# A nanobody against a bacterial DUF1579 protein

The binder covers a patch of strands and loops on its target, a bacterial DUF1579 domain-containing protein. The strands expose several aromatic and aliphatic side chains, while the loops are rich in glycine, serine and aspartate.

Target sequence: MALIATSLITPPRHLAAQGGPKTSRPAPGSSSTTTGQPSLQLPRSLVQQLVGRWRFAIWFAGNFDGPPDASGTRVADTLYDDLRLQWTEQFDNSASRSQGIMGFDQRTGRLYRSAVYSDGTGAELLTGTLSPSEPLVTFAPIAAAPTGDRGPMDSFTLTVIDQDHFTWVPLDRGWRAVFTRER

Starting nanobody: DVQLVESGGGLVQAGGSLRLSCAASGFTFSVVYMYWGRQAPGKGREWVSGIYLRSGSTAYASSVKGRFTISRDNAKNTLYLQMNNLKPEDTALYYCAKITLYDEDDPYSVFREYWGQGTQVTVSS

A model of the two together, with the target as the first chain:
């Protein structure tokens, strides 16, 4: 299944043992609104988990044991409330920057994510659903990209591994990004 | 403007061969990683093979290793995938992709990924 679609591309060996919490306990497909419990606890927890200063590293597929192909720093903070997050990114050895947001839309029960890049081309516009039983979100484009741009293959999986690690991986697994919290 | 155009797909009998091409334009054919991916009904999308254009270093998914060979022709700005001993499970839409880390001529370049539209490969039994 896609959850286990844990990659053919894994983090370097020193991170492979951190497969994240495997407690895939009873997550009925419905948003469990039958209990009336605050469905906001999961999105709040996700936002809080993603706040902080992070080192990211990117490995292309096939690079199992070598140094990262790219790396940098993300700084993420809440935006207005505990259901929204903003961040900036800076790649090592480059003046390039990006800025992004992610939030939970209470009206639809969906997450949204957008990012812009300093080279001025295109914005990412993604949406996804947070599952109560799984430490991951699959984000998909809101609309198909024009020819020659990012197309329907711009879907990505965000996976929380533990308090100090999460991953961002395209569905075809041609590369992977691993985020490690800086203290 | 980056353009990636795949060609060379078609219908082929099991055990046969095809060579796919990906014509690339709009960038220097260096300091990048390029790869072939495929999307098949029932199997989803998967990475097939990649190459670092500068070093020539290659890698393959286990399902195609020994049967497929990725290569490039820098003079023609073209990436190739030679596919031998094709099997019905190789049936898919094959696409090429490019990941740019740095552009020597643009100090503001960022990590970017581009995809082509793909070319269909159908392997009959």
């Amino acid at each position: 299944m896609a959850l286990i679609a844990t990659s053919l591309i894994t983090p370097p060996r020193h991170l492979a043992a951190q497969g994240g919490p495997k407690t895939s306990r009873p997550a009925p497909g419905s948003s469990s609104t039958t209990t009336g419990q605050p469905s906001l606890q999961l999105p709040r927890s996700l936002v809080q988990q993603l706040v902080g200063r992070w080192r990211f590293a990117i490995w292309f597929a096939g690079n199992f044991d070598g140094p990262p192909d790219a790396s940098g720093t993300r700084v993420a903070d809440t935006l207005y409330d505990d259901l929204r997050l903003q961040w900036t990114e800076q790649f090592d050895n480059s003046a390039s920057r990006s800025q992004g947001i992610m939030g939970f839309d209470q009206r639809t029960g969906r997450l949204y994510r957008s990012a812009v890049y300093s080279d001025g081309t295109g914005a990412e516009l993604l949406t996804g659903t947070l599952s109560p039983s799984e430490p991951l979100v699959t984000f998909a484009p809101i609309a198909a990209a024009p020819t020659g741009d990012r197309g329907p293959m711009d879907s990505f999986t965000l996976t929380v591994i533990d308090q100090d690690h999460f991953t961002w991986v395209p569905l075809d697994r041609g590369w992977r990004a691993v985020f490690t919290r800086e203290r | 403007d980056v353009q990636l155009v795949e060609s060379g797909g078609g219908l082929v009998q099991a055990g046969g061969s095809l060579r796919l091409s990906c014509a690339a334009s709009g960038f220097t054919f260096s300091v990048v990683y390029m790869y072939w991916g495929r999307q098949a009904p029932g199997k989803g999308r998967e990475w097939v093979s990649g190459i670092y254009l500068r070093s020539g270093s290659t890698a393959y998914a286990s399902s195609v290793k020994g049967r497929f060979t990725i290569s490039r022709d820098n003079a023609k700005n073209t990436l190739y995938l030679q596919m031998n001993n094709l099997k019905p499970e190789d049936t898919a839409l094959y696409y090429c992709a490019k990941i740019t880390l740095y552009d020597e001529d643009d100090p503001y370049s960022v990590f970017r990924e581009y995809w082509g539209q793909g070319t269909q490969v159908t392997v009959s039994s």

Numbering is sequential along each chain, with no antibody scheme. All structures and outcomes are computed predictions and may not reflect real binding. Each round edits the incumbent, the best nanobody so far, and edits carry forward only where stated.

## CDR1 and CDR2 beside target Phe60

Round 1 changes tyrosine 33 to asparagine and tyrosine 114 to phenylalanine. Calculations indicate that the pair strongly disfavors complex formation. Tyr33 rests against target Phe60 and hydrogen bonds to the target's Ala61 backbone, whereas Tyr114 has no steady contact. Losing the ring at 33 is the likelier cause, but the variant has no reliable pose to inspect.

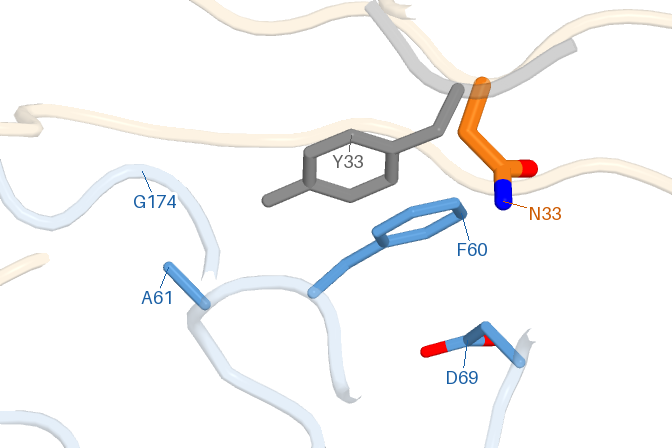
Tyrosine 33 (old, gray) to asparagine (new, orange) is overlaid on the incumbent's pose beside target Phe60 and Ala61 (blue). Only one of the repeated predictions is pictured each time, with dashes for its possible hydrogen bonds; a bond that most other predictions lack is treated as absent in the text.

Round 2 changes tyrosine 52 to glycine. Predicted binding strength is far lower than the incumbent's. Tyr52 touches target Phe60 and hydrogen bonds to target Asp69. Glycine has no side chain for either job, which may be why the binder cannot be placed with confidence.

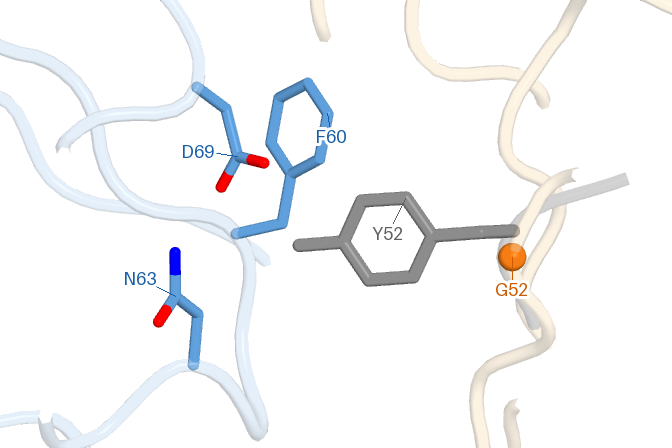
Tyrosine 52 to glycine is overlaid beside target Phe60, Asn63 and Asp69.

## CDR3 and CDR1 against the target's loops

Round 3 changes proline 107 to leucine and valine 110 to leucine. Against the incumbent, modelled binding is much weaker. Pro107 only grazes the target's Ser94 to Ser96 stretch, while Val110 sits against target Ser96, Tyr117 and Asp119. No dependable pose emerges; a looser CDR3 or crowding by leucine could be responsible.

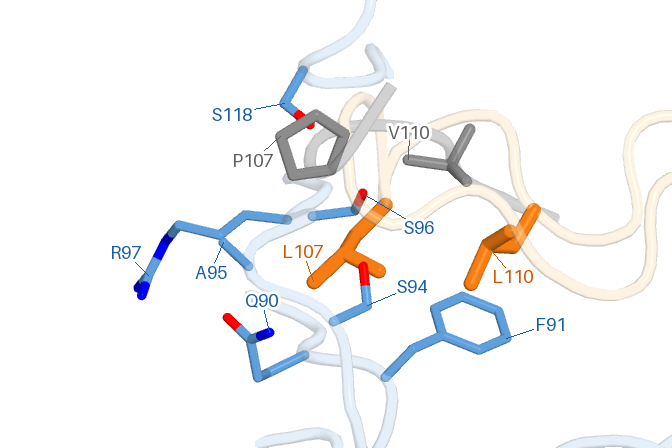
Proline 107 to leucine and valine 110 to leucine are overlaid near target Ser94, Ala95 and Ser96.

Round 4 changes tyrosine 33 to leucine. Calculations indicate that this edit alone strongly disfavors the complex, and its geometry becomes uncertain. Hydrophobicity seems insufficient here: leucine offers neither a flat ring for target Phe60 nor a hydroxyl for the target's Ala61 backbone.

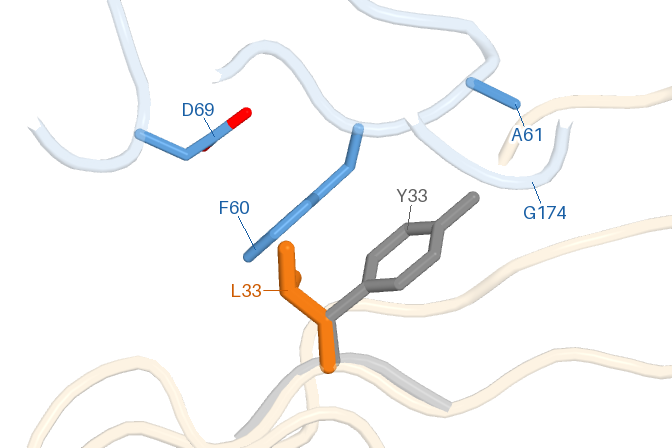
Tyrosine 33 to leucine is overlaid beside target Phe60 and Ala61.

## Around target Trp175 and Phe60

Round 5 changes glutamate 113 to arginine. Predicted binding strength is far higher than the incumbent's. Glu113 touches and hydrogen bonds to target Trp175, whereas Arg113 forms salt bridges with target Asp154 and Asp172. Replacing a negative charge with a positive one near two carboxylates plausibly explains the gain. This variant becomes the incumbent.

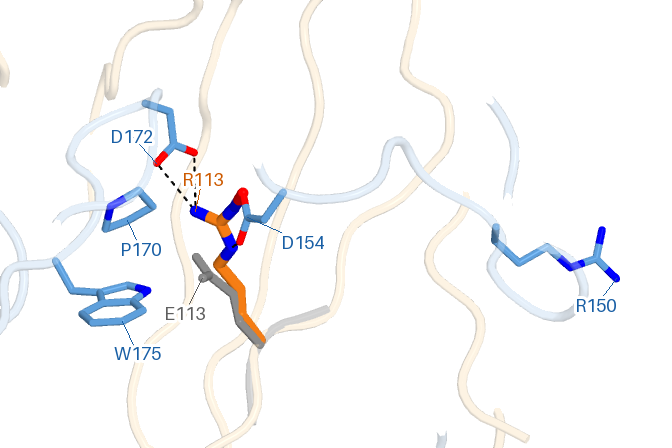
Glutamate 113 to arginine is shown with target Asp154, Asp172 and Trp175.

Round 6 changes tyrosine 52 to phenylalanine and phenylalanine 111 to serine. Against the incumbent, expected binding is much weaker. Phe52 still touches target Phe60 but loses the hydrogen bond to target Asp69. Ser111 trades hydrophobic contact with target Ile58, Phe91 and Trp175 for a hydrogen bond to target Tyr117. Either loss could matter.

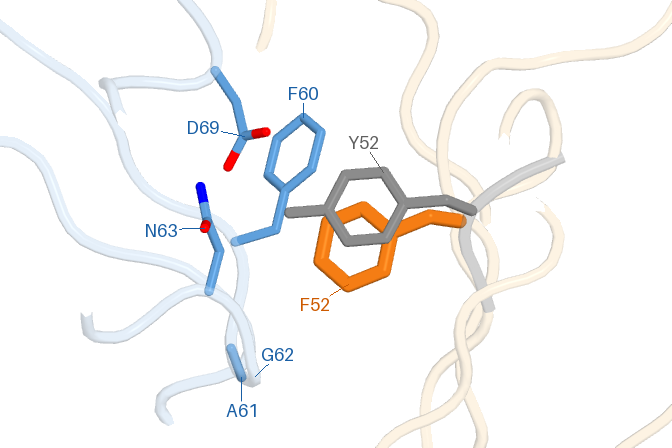
Tyrosine 52 to phenylalanine is shown with target Phe60, Asn63 and Asp69.

Round 7 changes valine 31 to isoleucine and arginine 113 to glutamate. Calculations indicate that these edits strongly disfavor the complex. Neither residue at 31 makes steady contact, while Glu113 returns to target Trp175 and gives up both salt bridges. Undoing round 5 probably accounts for the drop.

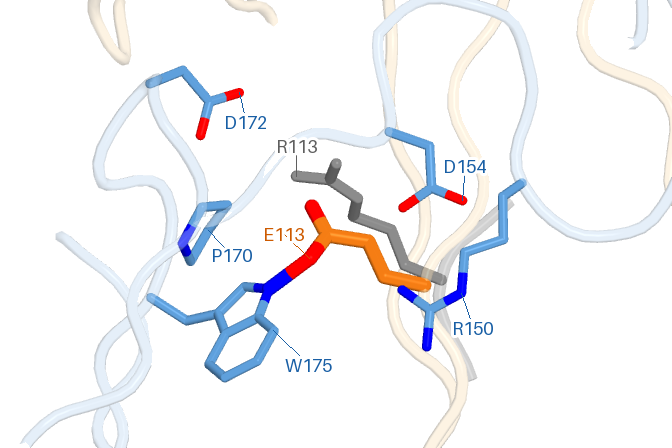
Arginine 113 to glutamate is shown with target Asp154, Asp172 and Trp175.

## CDR1 and the length of CDR3

Round 8 changes tyrosine 33 to tryptophan and proline 107 to alanine. Computed binding strength falls far below the incumbent's, with no trustworthy pose. In the incumbent, Tyr33 hydrogen bonds to target Ala61, and Pro107 shares a backbone hydrogen bond with target Ala95. Tryptophan may fit poorly, or alanine may relax the loop.

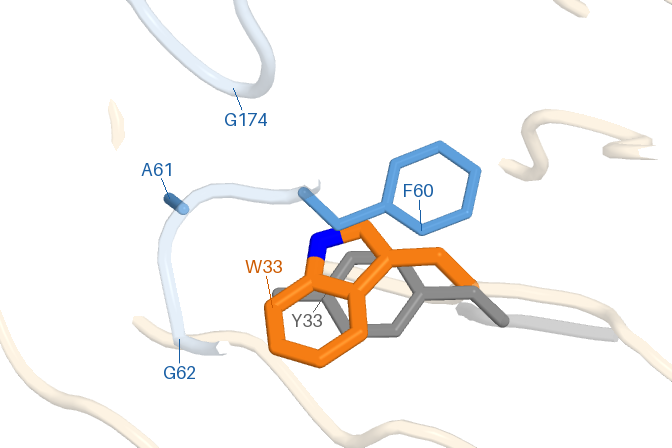
Tyrosine 33 to tryptophan is shown with target Phe60, Ala61 and Gly62.

Round 9 changes aspartate 105 to asparagine. Against the incumbent, predicted binding is about equivalent. Neither side chain holds a steady contact with the target, so this charge seems dispensable. The incumbent keeps Asp105.

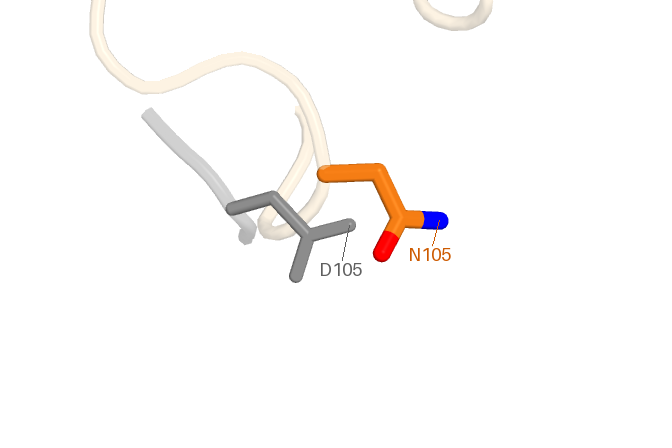
Aspartate 105 to asparagine is shown with no target residue close enough to draw.

Round 10 changes tyrosine 33 to alanine and arginine 113 to aspartate. Calculations indicate that the combination strongly disfavors complex formation. The pose is unresolved, but both edits are suspect: alanine removes the ring beside target Phe60, and aspartate could repel target Asp154 and Asp172.

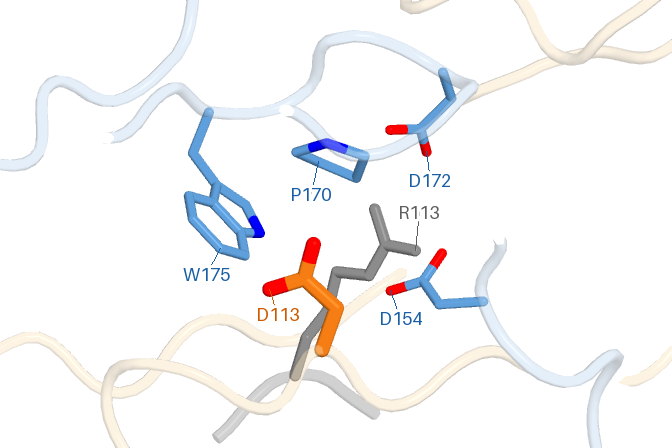
Arginine 113 to aspartate is overlaid near target Asp154 and Asp172.

Round 11 changes aspartate 106 to asparagine and arginine 113 to glutamate. Modelled binding strength is far lower than the incumbent's. Position 106 has no steady contact before or after. The binder shifts, and Glu113, lacking arginine's salt bridges, merely brushes target Pro21. The charge reversal is again the likelier cause.

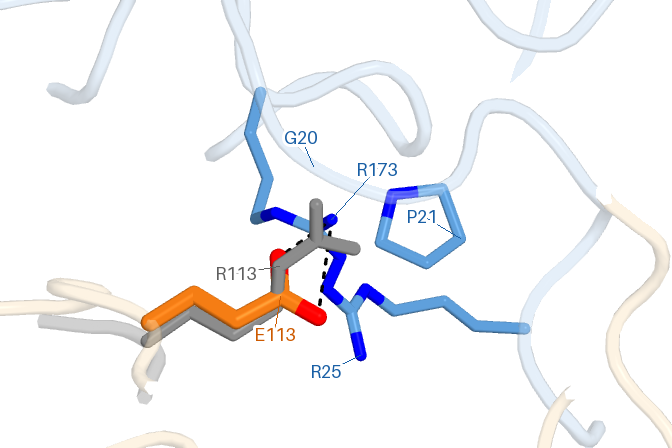
Arginine 113 to glutamate is shown near target Pro21 and Arg173, with the incumbent laid onto the new pose.

## The end of CDR3

Round 12 changes phenylalanine 111 to leucine. Against the incumbent, expected binding is weaker. Phe111 spans target Ile58, Phe91 and Trp175, but leucine reaches only Ile58. The broader ring appears better suited to this aromatic patch.

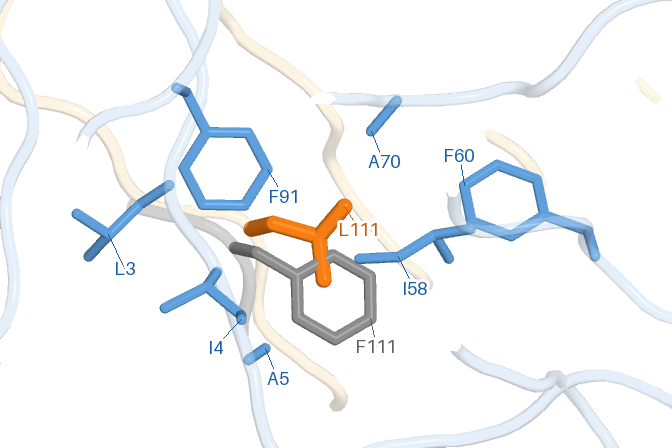
Phenylalanine 111 to leucine is shown with target Ile58, Phe60 and Phe91.

Round 13 changes valine 110 to glutamine and arginine 112 to histidine. Calculations indicate that the pair disfavors the complex. Gln110 hydrogen bonds to target Ser96 but gives up valine's contacts with target Tyr117 and Asp119. His112 leans on target Arg150, losing arginine's hydrogen bonds to target Thr121 and Gly122. The new contacts apparently fail to compensate.

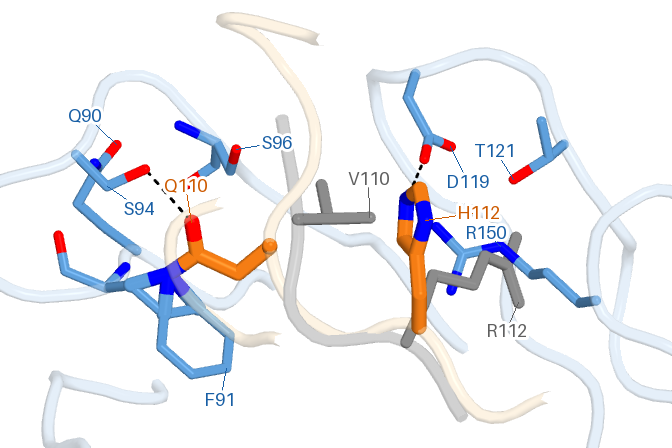
Valine 110 to glutamine and arginine 112 to histidine are shown with target Ser96, Asp119, Thr121 and Arg150.

Round 14 changes phenylalanine 111 to glutamate and arginine 112 to leucine. Predicted binding strength is far below the incumbent's. Glutamate would bring charge into a hydrophobic patch, and leucine cannot supply arginine's hydrogen bonds. Without a credible pose, both explanations remain inferences.

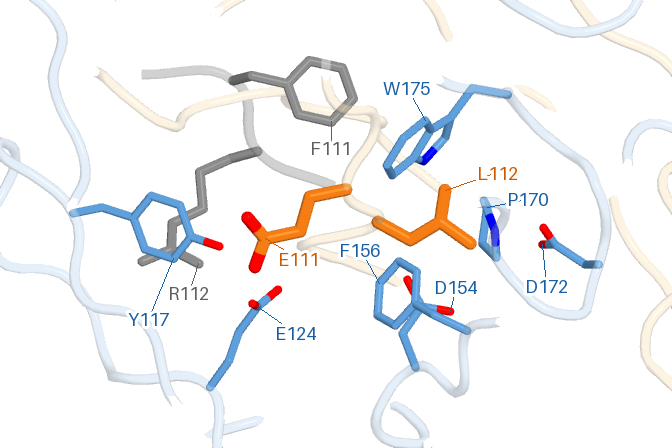
Phenylalanine 111 to glutamate and arginine 112 to leucine are overlaid near target Tyr117 and Trp175.

## CDR2 and the target's aspartates

Round 15 changes tyrosine 52 to phenylalanine and arginine 113 to glutamate. Against the incumbent, computed binding is much weaker, and the binder's placement is uncertain. The edits remove the hydroxyl that bonds to target Asp69 and the positive charge facing target Asp154 and Asp172. The second loss could suffice, so phenylalanine's own cost is unknown.

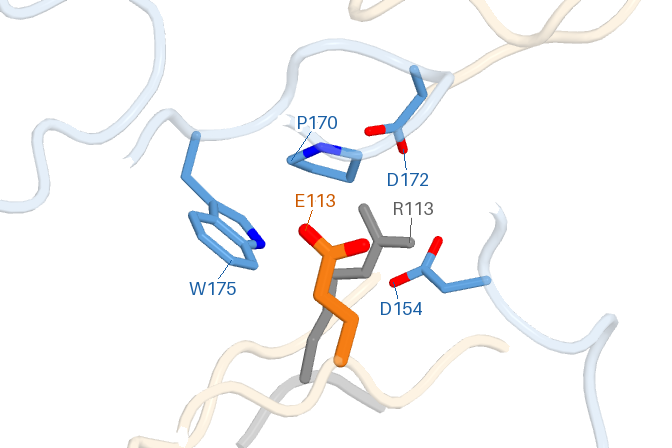
Arginine 113 to glutamate is overlaid near target Asp154 and Asp172.

Round 16 changes tyrosine 52 to arginine. Calculations indicate that the edit is roughly neutral toward complex formation. Arg52 forms a salt bridge with target Asp69, perhaps offsetting the lost ring contact with target Phe60. The incumbent stays.

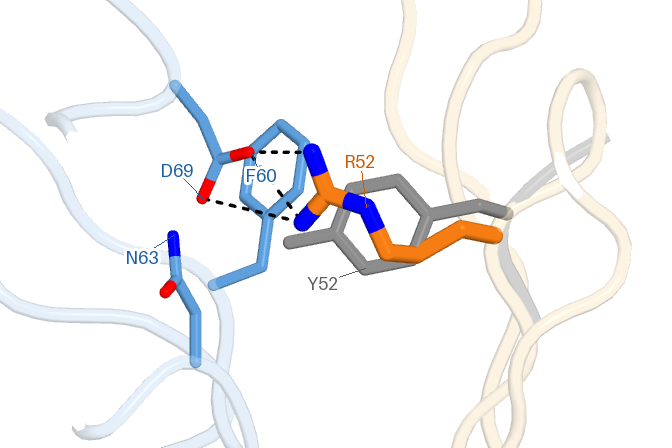
Tyrosine 52 to arginine is shown with target Phe60 and Asp69.

Round 17 changes phenylalanine 29 to serine and tyrosine 52 to tryptophan. Predicted binding strength is higher than the incumbent's. Trp52 keeps the contact with target Phe60 and the hydrogen bond to target Asp69, and also reaches target Gly62 and Asn63. Position 29 has no steady contact either way, so the larger ring is a plausible explanation, although no variant isolates it. Both edits carry forward.

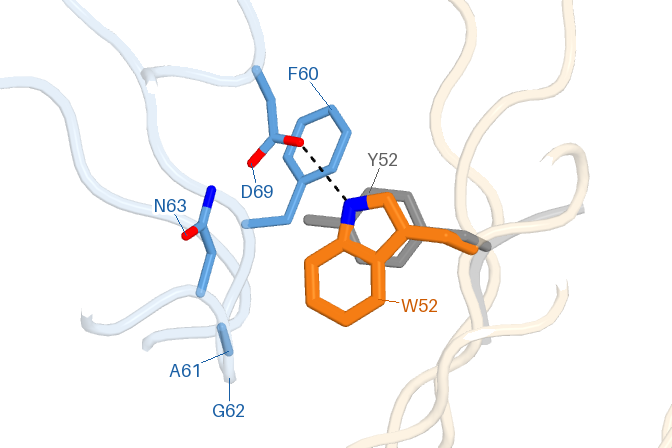
Tyrosine 52 to tryptophan is shown with target Phe60, Gly62, Asn63 and Asp69.

## The whole interface

The best design comes from round 17. It differs from the start at Ser29, Trp52 and Arg113, and is predicted to bind far better.

Final nanobody: DVQLVESGGGLVQAGGSLRLSCAASGFTSSVVYMYWGRQAPGKGREWVSGIWLRSGSTAYASSVKGRFTISRDNAKNTLYLQMNNLKPEDTALYYCAKITLYDEDDPYSVFRRYWGQGTQVTVSS

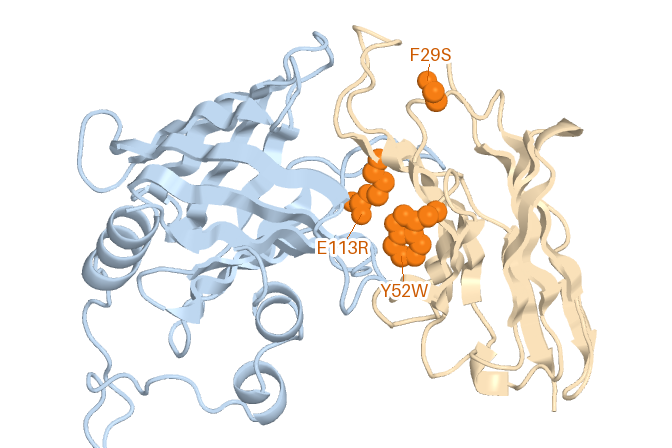
The final complex shows the target in pale blue and the binder in pale orange, with the changed side chains as orange spheres.

The predictions favor a binder that covers the target's hydrophobic residues and supplies partners for its aspartates. The clearest gain is arginine at 113, facing target Asp154 and Asp172. The binder's Tyr35, Arg45, Trp47 and Tyr95 also gather around Asp172, though no round tests them.

Beside target Phe60, the predictions favor tyrosine at 33 and a large hydrogen bond donor at 52 that reaches target Asp69. Tyrosine and arginine serve about equally at 52, and tryptophan appears in the best design. In CDR3 they favor phenylalanine at 111 against target Ile58, Phe91 and Trp175, flanked by the binder's Val110 and Arg112, whose support comes only from paired edits.

They argue against an acidic residue at 113, glycine at 52, and removing the ring at 33 or 111, even when the replacement is hydrophobic.